The target was a polyketide cyclase/dehydrase from Alteromonadaceae.

Target sequence: MNALSAGLVPAMVISLSAHAEVKGIGEYGFIIENRVQVATSPEVSWSALVNDVGKWWPGDHSWFGKAENFSIAASAGGCFCEISGENQVQHMQVEVVQPPGLLRMTGGLGPLQSMGLYGALDWKLSGTDTGTEIVLTYKVHGFNPEGFKELAPIVDHVQGLQLGGLKDYLSADGPTK

Starting antibody Fv, numbered sequentially along each chain: VH: EVKLLESGPGLVAPSESLSITCTISGFTSTDNDYSWIRQPPGKGLEWLGVIKEFGQTYFNSLFKSRLSITRDNSKSQVFLEMDSLQTDDTAMYYCAKSLVIPIIGYWGQGTSVTVSS VL: EIVMTQSPKFMSTSIGDRVNITCKATQNIEDIVTWYQQKPGQSPQALIFLAEFLATGVPARFTGSGSGTDFTLTINNVKSEDLADYFCLQESEFPQTFGSGTKLEIK

Computed backbone of the complex, before any changes:
């Protein structure tokens, strides 16, 4: 008999916001995926993703302390950047922009950059009957002498929080926006 | 493999200041967050504070007025300073490195600090 | 700030037994809990991170479970080398906070 029958099984508590999954771990990389559902159209969701990152990115997931320092230049070759005075970082480079459905960026996000790890990060937005499904997939490769068994679930969790920030932002704007 | 080594004064007189240096060595391609933790003799672990890769700090509220945490990334060093020490500040002091924020994965060996006249 | 209530404070057990150590958070911290083992005279070492993932080099007889506010470290088939203090740590928000610890003794 497992704990799921212990009265903690209300339908609303099944890890809906935690559609996080380590899809695979290999010797030279890993693939992770995070999913959310939002009530906003693909076009509204896309605009929030690319134009409002400074309003929804978790502030404690920043190098310089403030989410407002983040921006995405949504064009091929553009920067996913954080800038605070003279301090700057390119977190990722924009490679593909197909509004409203695909944003692909490349690089090592956050601490992965200095570890020399690299990958493709896809934001895929698909219309649904009730709004939009947003799927965030990161395919990372490189050499890490400690392997990826510990790192992959951590990166997956952190990206779930980042995608959750977008979901919360889209919900918090309420019915009129 | 990453290694952390704390270096401190050992013995400190009451009302004086404590300064501890954590030196990070080994394969350290990541510039993650570093935490300070202490353990009084025979007692549990007390989280003191953290310094993030580019210098932002957060402190335990009980110690905030007395603590300073700084870092020098060019030397791979993190510093803890604590003012106005009393005998109940006697403890083993550890530095620790996060794997990815906020998860603490690596601990130093610790350095013993005794506060006594 | 989040308080982690850890129990039991002390446990005496026999080799081969199964041991459960619990931590309860004062608010939802999802799965952002790490369990540490501190053997006598040593620094703490990570056992389980994100409530359930085994740290490198840790024997499979250690398992972690829970989410939200209630978390459990389980030691199956206790061995003499498991004599240690055990701590949980919530890492969901700053200030990070430890449980008070559990001293495990082997009869």
């Amino acid at each position: 008999m497992n704990a799921l029958s212990a009265g903690l099984v209300p339908a609303m508590v099944i890890s809906l916001s935690a559609h996080a999954e380590v899809k695979g771990i290999g010797e030279y990389g890993f693939i992770i995926e995070n999913r959310v559902q939002v009530a906003t159209s693909p076009e509204v969701s896309w605009s929030a993703l690319v134009n409002d990152v400074g309003k929804w990115w978790p502030g404690d997931h920043s190098w310089f302390g403030k989410a407002e320092n983040f921006s995405i230049a949504a064009s091929a070759g553009g920067c996913f950047c954080e800038i605070s005075g003279e301090n700057q970082v390119q977190h990722m480079q924009v490679e593909v922009v197909q509004p409203p459905g695909l944003l692909r960026m490349t690089g090592g996000l956050g601490p992965l950059q200095s570890m020399g790890l690299y990958g493709a990060l896809d934001w895929k937005l698909s219309g649904t009957d009730t709004g939009t499904e947003i799927v965030l997939t990161y395919k990372v490769h490189g050499f890490n002498p400690e392997g990826f068994k510990e790192l992959a679930p951590i990166v997956d969790h952190v990206q779930g929080l980042q995608l959750g920030g977008l979901k919360d932002y889209l919900s918090a704007d309420g019915p009129t926006k | 493999e990453v290694k952390l080594l704390e270096s401190g004064p050992g013995l400190v007189a009451p009302s004086e200041s404590l300064s501890i240096t954590c030196t990070i060595s080994g394969f350290t391609s990541t510039d993650n967050d570093y935490s300070w933790i202490r353990q009084p003799p025979g007692k549990g672990l007390e989280w003191l504070g953290v310094i993030k890769e580019f210098g932002q700090t957060y402190f335990n509220s009980l110690f905030k007025s007395r603590l300073s945490i700084t870092r020098d990334n060019s030397k791979s060093q993190v510093f803890l300073e604590m003012d106005s020490l009393q005998t109940d500040d006697t403890a083993m002091y550890y530095c620790a490195k996060s794997l990815v924020i906020p998860i603490i994965g690596y601990w130093g060996q610790g350095t013993s600090v005794t506060v006594s006249s | 700030e989040i308080v982690m209530t850890q129990s039991p404070k002390f446990m005496s057990t026999s080799i081969g037994d199964r041991v459960n150590i619990t931590c309860k958070a004062t608010q939802n911290i999802e799965d952002i809990v790490t369990w540490y083992q501190q053997k006598p005279g040593q620094s703490p070492q990570a056992l389980i991170f994100l409530a359930e993932f085994l740290a490198t080099g840790v024997p499979a007889r250690f398992t972690g479970s829970g989410s939200g506010t209630d978390f459990t470290l389980t030691i199956n088939n206790v061995k003499s080398e498991d004599l240690a203090d055990y701590f949980c740590l919530q890492e969901s928000e700053f200030p990070q906070t430890f449980g008070s610890g559990t001293k495990l003794e082997i009869k």

Nothing here was measured experimentally; all structures and binding effects were computational predictions.

Heavy-chain L99->V + I101->V gave a predicted loss against the starting design, which remained the reference. In CDR-H3, L99 had rested against helical target I154, while I101 had grazed target V158. The variant could not be placed reliably, so any cost of shorter side chains remained an inference.

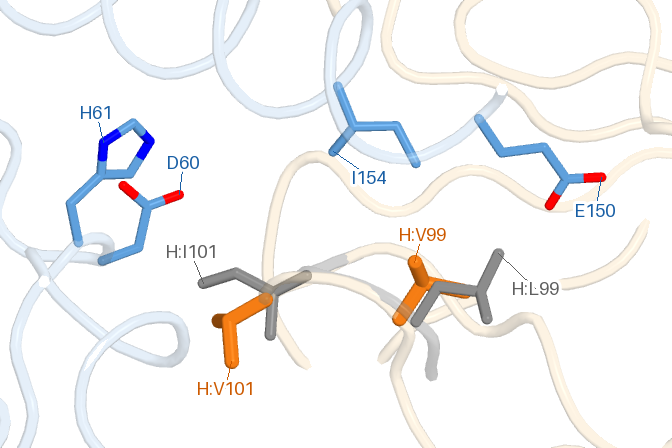
Heavy-chain L99->V + I101->V near target D60, H61, E150 and I154, with old side chains gray, new ones orange and target residues blue. Here and below, any dashes link polar atoms that lie close in one sampled model; the description keeps to bonds found in a majority of the models.

Heavy-chain F54->N + light-chain F53->R + light-chain L54->F was a poorer predicted binder and was dropped. Heavy-chain F54 had met target W63, light-chain F53 had met target P153, and light-chain L54 had lacked a stable contact. Polar replacements may have suited those nonpolar partners poorly, but the variant's placement was uncertain.

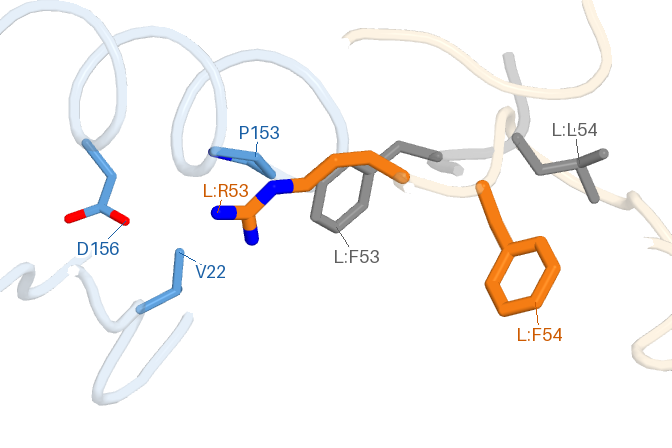
Light-chain F53->R + L54->F with target V22, P153 and D156.

With heavy-chain V100->I + light-chain L50->Q, predicted binding was greatly reduced, and the reference stood. V100 had contacted target P111 and I154, and L50 target I154 and H157. Glutamine put a polar group where leucine had covered the helix, a plausible cost, though no dependable complex emerged to confirm it.

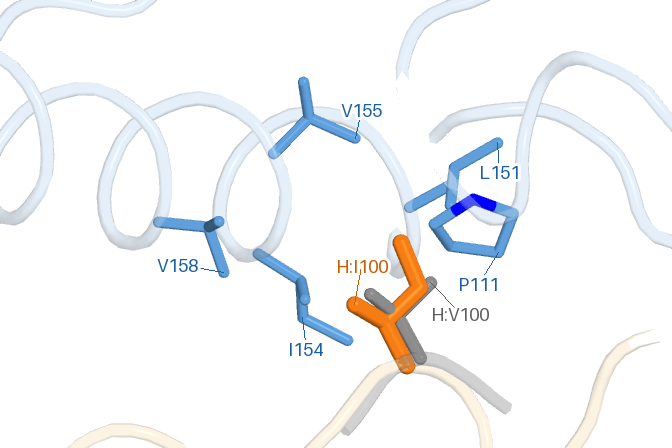
Heavy-chain V100->I with target P111, L151, I154, V155 and V158.

Heavy-chain V100->P + light-chain L54->P was predicted to be damaging and was discarded. V100 had lain against target P111 and I154, whereas L54 had no regular partner. Proline restricts the backbone and might have distorted either loop; the binding arrangement was unresolved.

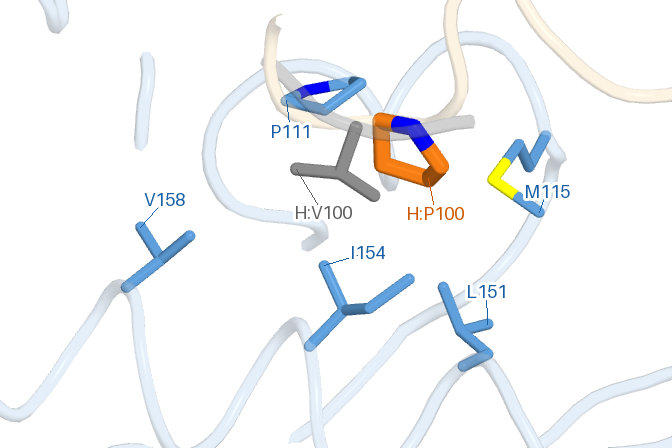
Heavy-chain V100->P with target P111, M115, L151, I154 and V158.

Heavy-chain V100->Y + light-chain F53->L produced a predicted gain and became the reference. Tyrosine kept valine's contacts with target P111 and I154 and also reached L112, V155 and V158, suggesting that a large ring filled this hydrophobic patch better. Light-chain L53 still met target P153, although light-chain F49 lost that contact and light-chain I32 left target H157. Neither replacement was tested alone.

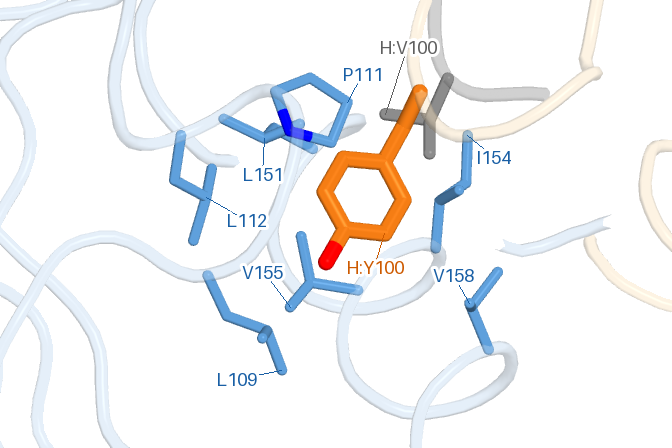
Heavy-chain V100->Y with target L109, P111, L112, L151, I154, V155 and V158.

Heavy-chain Q56->V + heavy-chain Y106->N + light-chain A55->Y improved predicted binding, and all were carried forward. Where glutamine had skimmed the target's W63–G65 loop, nonpolar V56 settled against F64 and G65. The larger Y55 turned a marginal contact with target E150 into packing, while N106 gave up a by then faint contact with target E146. Heavy-chain Y100 gained a hydrogen bond to the target L109 backbone, and light-chain I32 and F49 recovered their lost contacts.

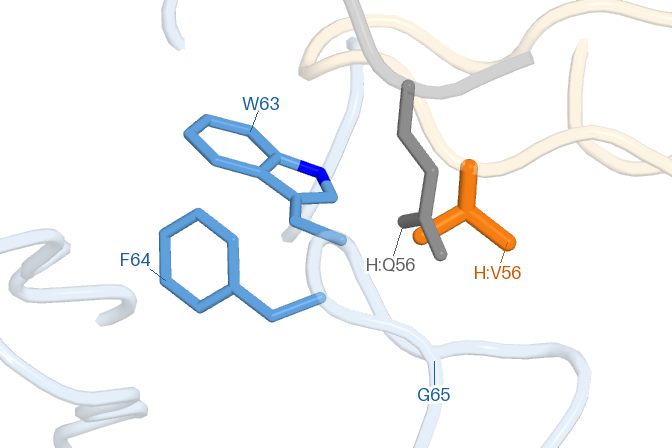
Heavy-chain Q56->V with target W63, F64 and G65.

Light-chain D31->T + L54->R was more likely to bind, by the model, and became the reference. The contacts did not explain this. D31 had hydrogen-bonded to target H157, and the L54 backbone to target K149, yet each new residue only brushed its partner.

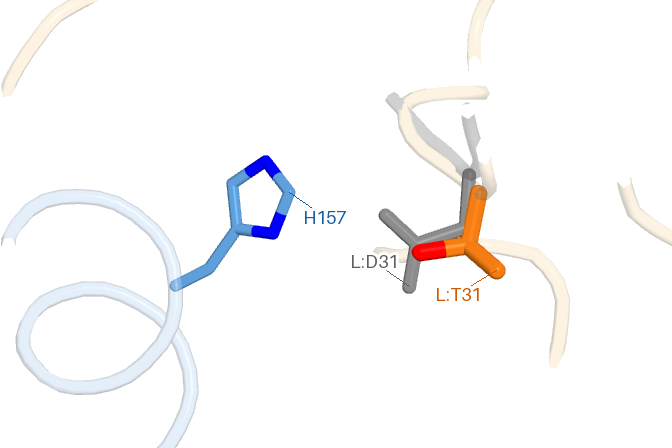
Light-chain D31->T beside target H157.

Light-chain I29->V + S92->Y was predicted to be advantageous and was adopted. Position 29 had no persistent target contact either way. In CDR-L3, tyrosine reached target L161, which serine had not, and probably helped by covering that nonpolar side chain. Light-chain E30 also came against L161, and the light-chain F94 backbone gained a hydrogen bond to target D60.

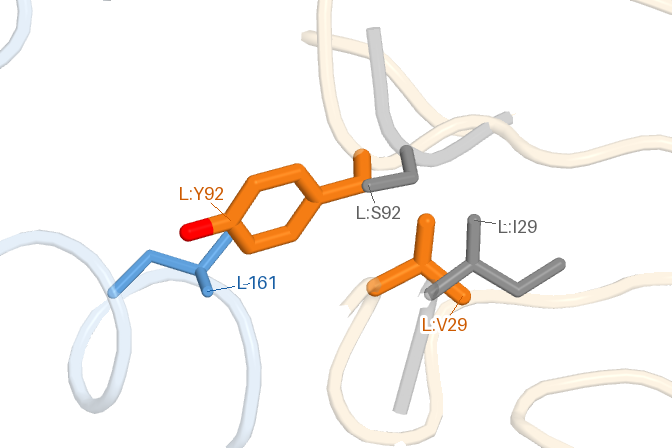
Light-chain S92->Y + I29->V with target L161.

Heavy-chain T28->S + light-chain E30->D left predicted binding essentially unchanged, so the reference was kept. Neither residue at position 28 engaged the target consistently, and the shorter D30 preserved glutamate's contact with target L161.

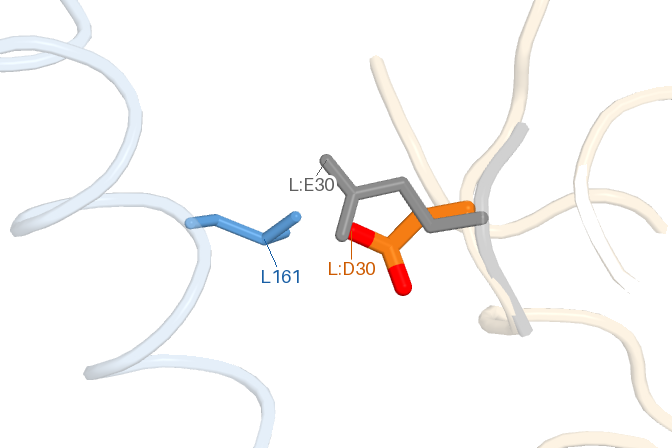
Light-chain E30->D beside target L161.

Heavy-chain D31->E + heavy-chain N32->P + light-chain T56->S brought a predicted loss and was set aside. Serine retained threonine's hydrogen bonds to target E150. In CDR-H1, however, E31 loosened the contact with target S114, and P32 lost a slight one with target P111. Heavy-chain T30 gained a hydrogen bond to S114, but light-chain E30 left target L161. Light-chain R54 and F94 also lost the backbone hydrogen bonds to target K149 and D60 seen in the reference, suggesting a wider disturbance.

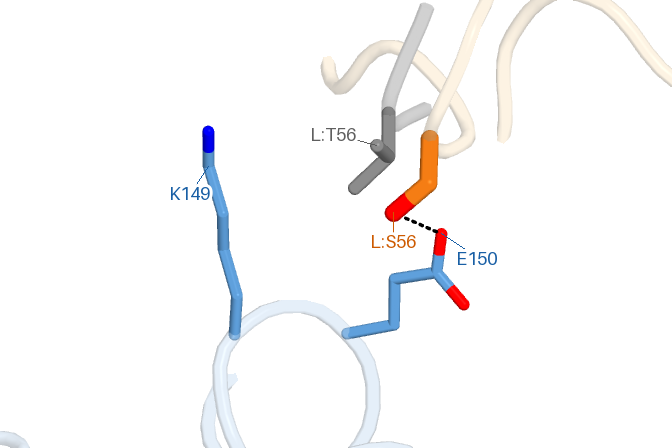
Light-chain T56->S with target K149 and E150.

Heavy-chain L99->R + heavy-chain I103->G + light-chain Y55->W was a much poorer predicted binder and was not retained. L99 and I103 had both covered target I154. Arginine instead met target P111 and M115, hydrogen-bonding to the P111 backbone, and glycine had no lasting contact. W55 stayed against target E150. The binder shifted, and heavy-chain Y100 lost its hydrogen bond and its contacts with target L112 and V155. Uncovering I154 may have unseated CDR-H3.

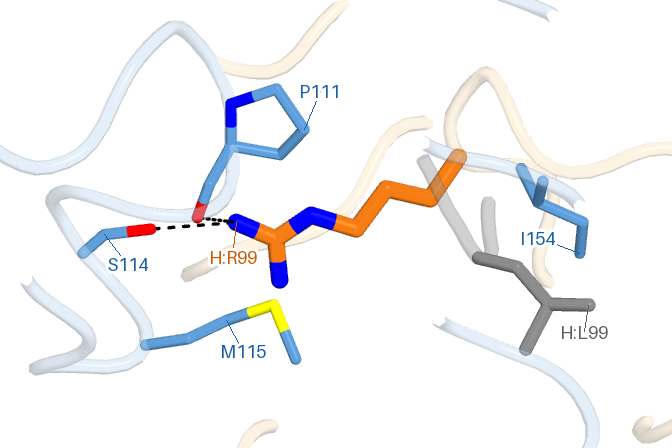
Heavy-chain L99->R with target P111, S114, M115 and I154.

Heavy-chain F54->M + light-chain E30->I + light-chain Y92->P caused a large predicted loss, leaving the reference in place. Methionine kept contact with target W63 and F64. I30 largely withdrew from target L161, and P92 left it for a glancing contact with target D60. Light-chain F94 lost both its packing and its hydrogen bond at D60, perhaps because proline reshaped CDR-L3.

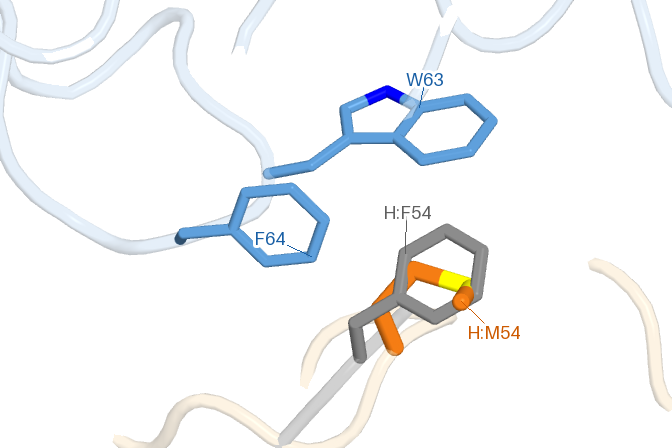
Heavy-chain F54->M with target W63 and F64.

Light-chain L53->K + F94->Y was less likely to bind, by the model, and was dropped. K53 still lay against target P153, and Y94 against target D60, but the backbone hydrogen bond to D60 disappeared. That loss could have mattered, as could a charge beside nonpolar P153, which would also fit the earlier arginine variant.

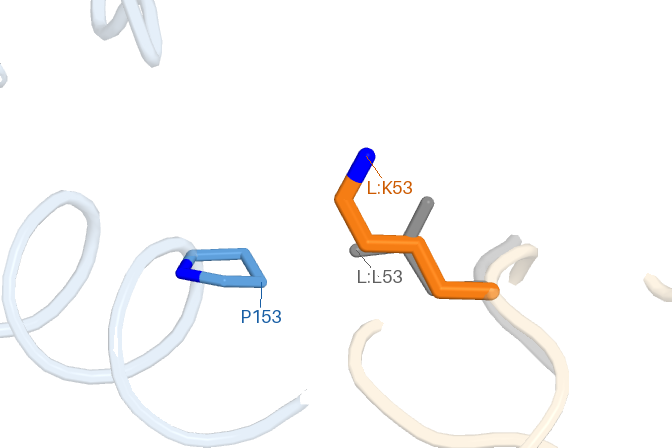
Light-chain L53->K beside target P153.

For heavy-chain T28->S + F54->M, predicted binding was reduced, and the reference stayed. Position 28 remained without a stable partner, and M54 met target W63 and F64 as phenylalanine had. Since T28->S had been tolerated in another pairing, methionine was the likelier cause. A flat, rigid ring may have suited these aromatic neighbours better than a flexible chain.

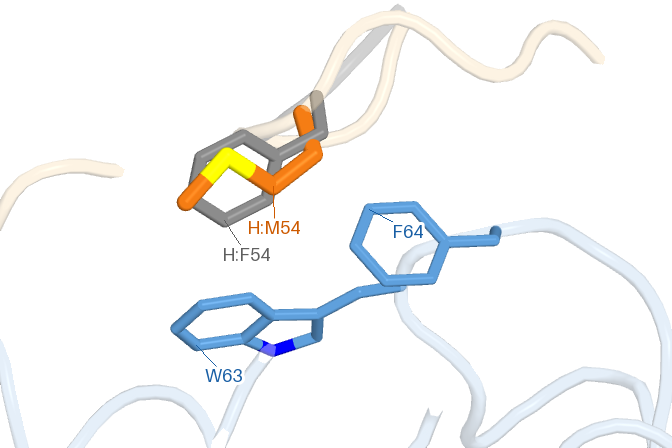
Heavy-chain F54->M against target W63 and F64.

Heavy-chain F54->H + heavy-chain Y100->I + light-chain L50->F was predicted to be severely damaging and was discarded. Histidine kept target W63 and hydrogen-bonded to the S62 backbone, but lost F64. Isoleucine retained target P111, I154 and V158, while losing L112, L151, V155 and the L109 hydrogen bond. F50 preserved leucine's contacts with target P153, I154 and H157. Heavy-chain V56 left target F64 and G65, and heavy-chain I101 left target H61. A new salt bridge from heavy-chain K97 to target E146 apparently could not offset the lost packing.

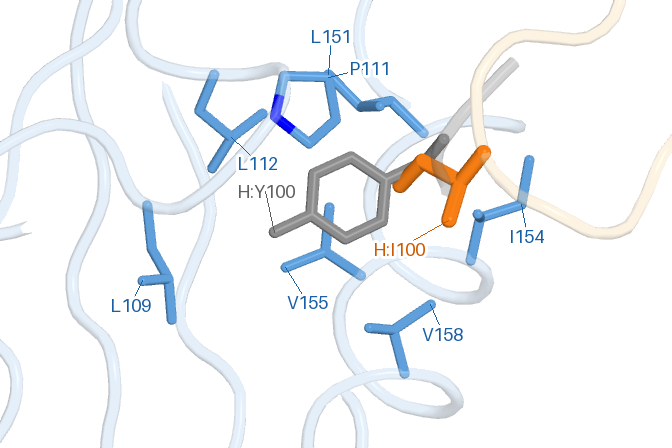
Heavy-chain Y100->I with target L109, P111, L112, L151, I154, V155 and V158.

Heavy-chain F54->M + I101->E was a poorer predicted binder and was not carried forward. M54 kept target W63 but lost F64. Whereas I101 had nestled against target H61 and P111, glutamate only grazed P111 and V158, and heavy-chain Y100 lost its hydrogen bond to target L109. A charge probably suited this largely nonpolar spot poorly, though methionine could also have accounted for the loss.

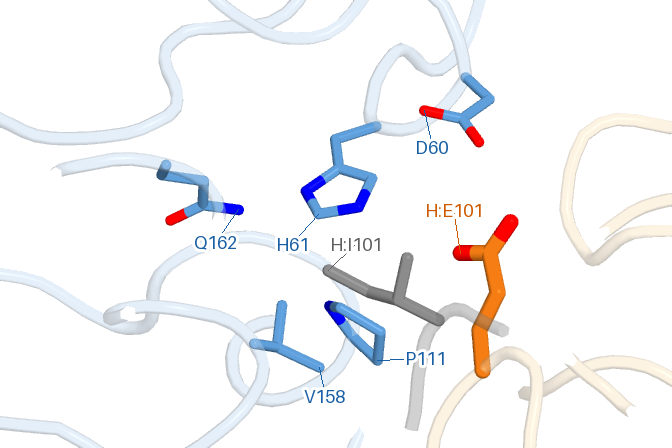
Heavy-chain I101->E with target D60, H61, P111, V158 and Q162.

The best design was the reference established by light-chain I29->V + S92->Y. It also carried heavy-chain Q56->V + V100->Y + Y106->N and light-chain D31->T + F53->L + L54->R + A55->Y. It was a far better predicted binder than the start, with a moderately confident interface.

Final sequence: VH: EVKLLESGPGLVAPSESLSITCTISGFTSTDNDYSWIRQPPGKGLEWLGVIKEFGVTYFNSLFKSRLSITRDNSKSQVFLEMDSLQTDDTAMYYCAKSLYIPIIGNWGQGTSVTVSS VL: EIVMTQSPKFMSTSIGDRVNITCKATQNVETIVTWYQQKPGQSPQALIFLAELRYTGVPARFTGSGSGTDFTLTINNVKSEDLADYFCLQEYEFPQTFGSGTKLEIK

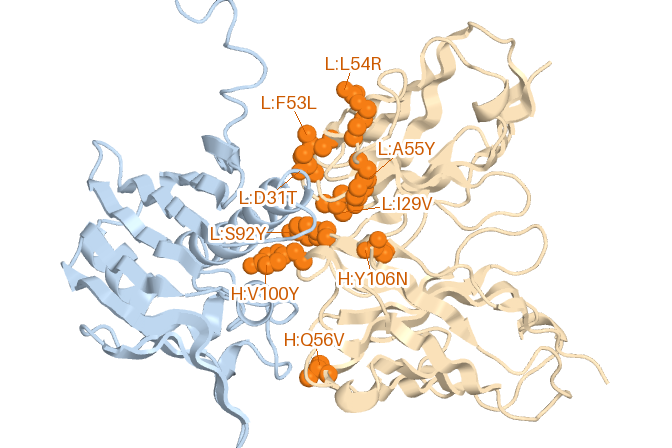
The whole final complex, with the target pale blue, the binder pale orange and side chains differing from the start as orange spheres.

The predictions favored broad hydrophobic coverage of the target helices around P111 and I154. Heavy-chain Y100 was central, combining extensive packing with a hydrogen bond to the target L109 backbone, flanked by aliphatic L99, I101 and I103. On the target's D60–G65 loop, they favored aromatic heavy-chain F54 and small, nonpolar V56.

In the light chain, they favored nonpolar F49, L50 and L53 around target P153 and I154, aromatic Y55 and hydroxyl-bearing T56 at target E150, Y92 against target L161, and the F94 backbone hydrogen bond to target D60.

Because replacements were always combined, individual preferences remained inferences. The predictions argued against shrinking or charging the hydrophobic CDR-H3 residues, replacing heavy-chain F54, putting polar or charged side chains at light-chain 50 and 53, introducing proline at the loop positions tried, and trading nonpolar packing for an isolated hydrogen bond or salt bridge.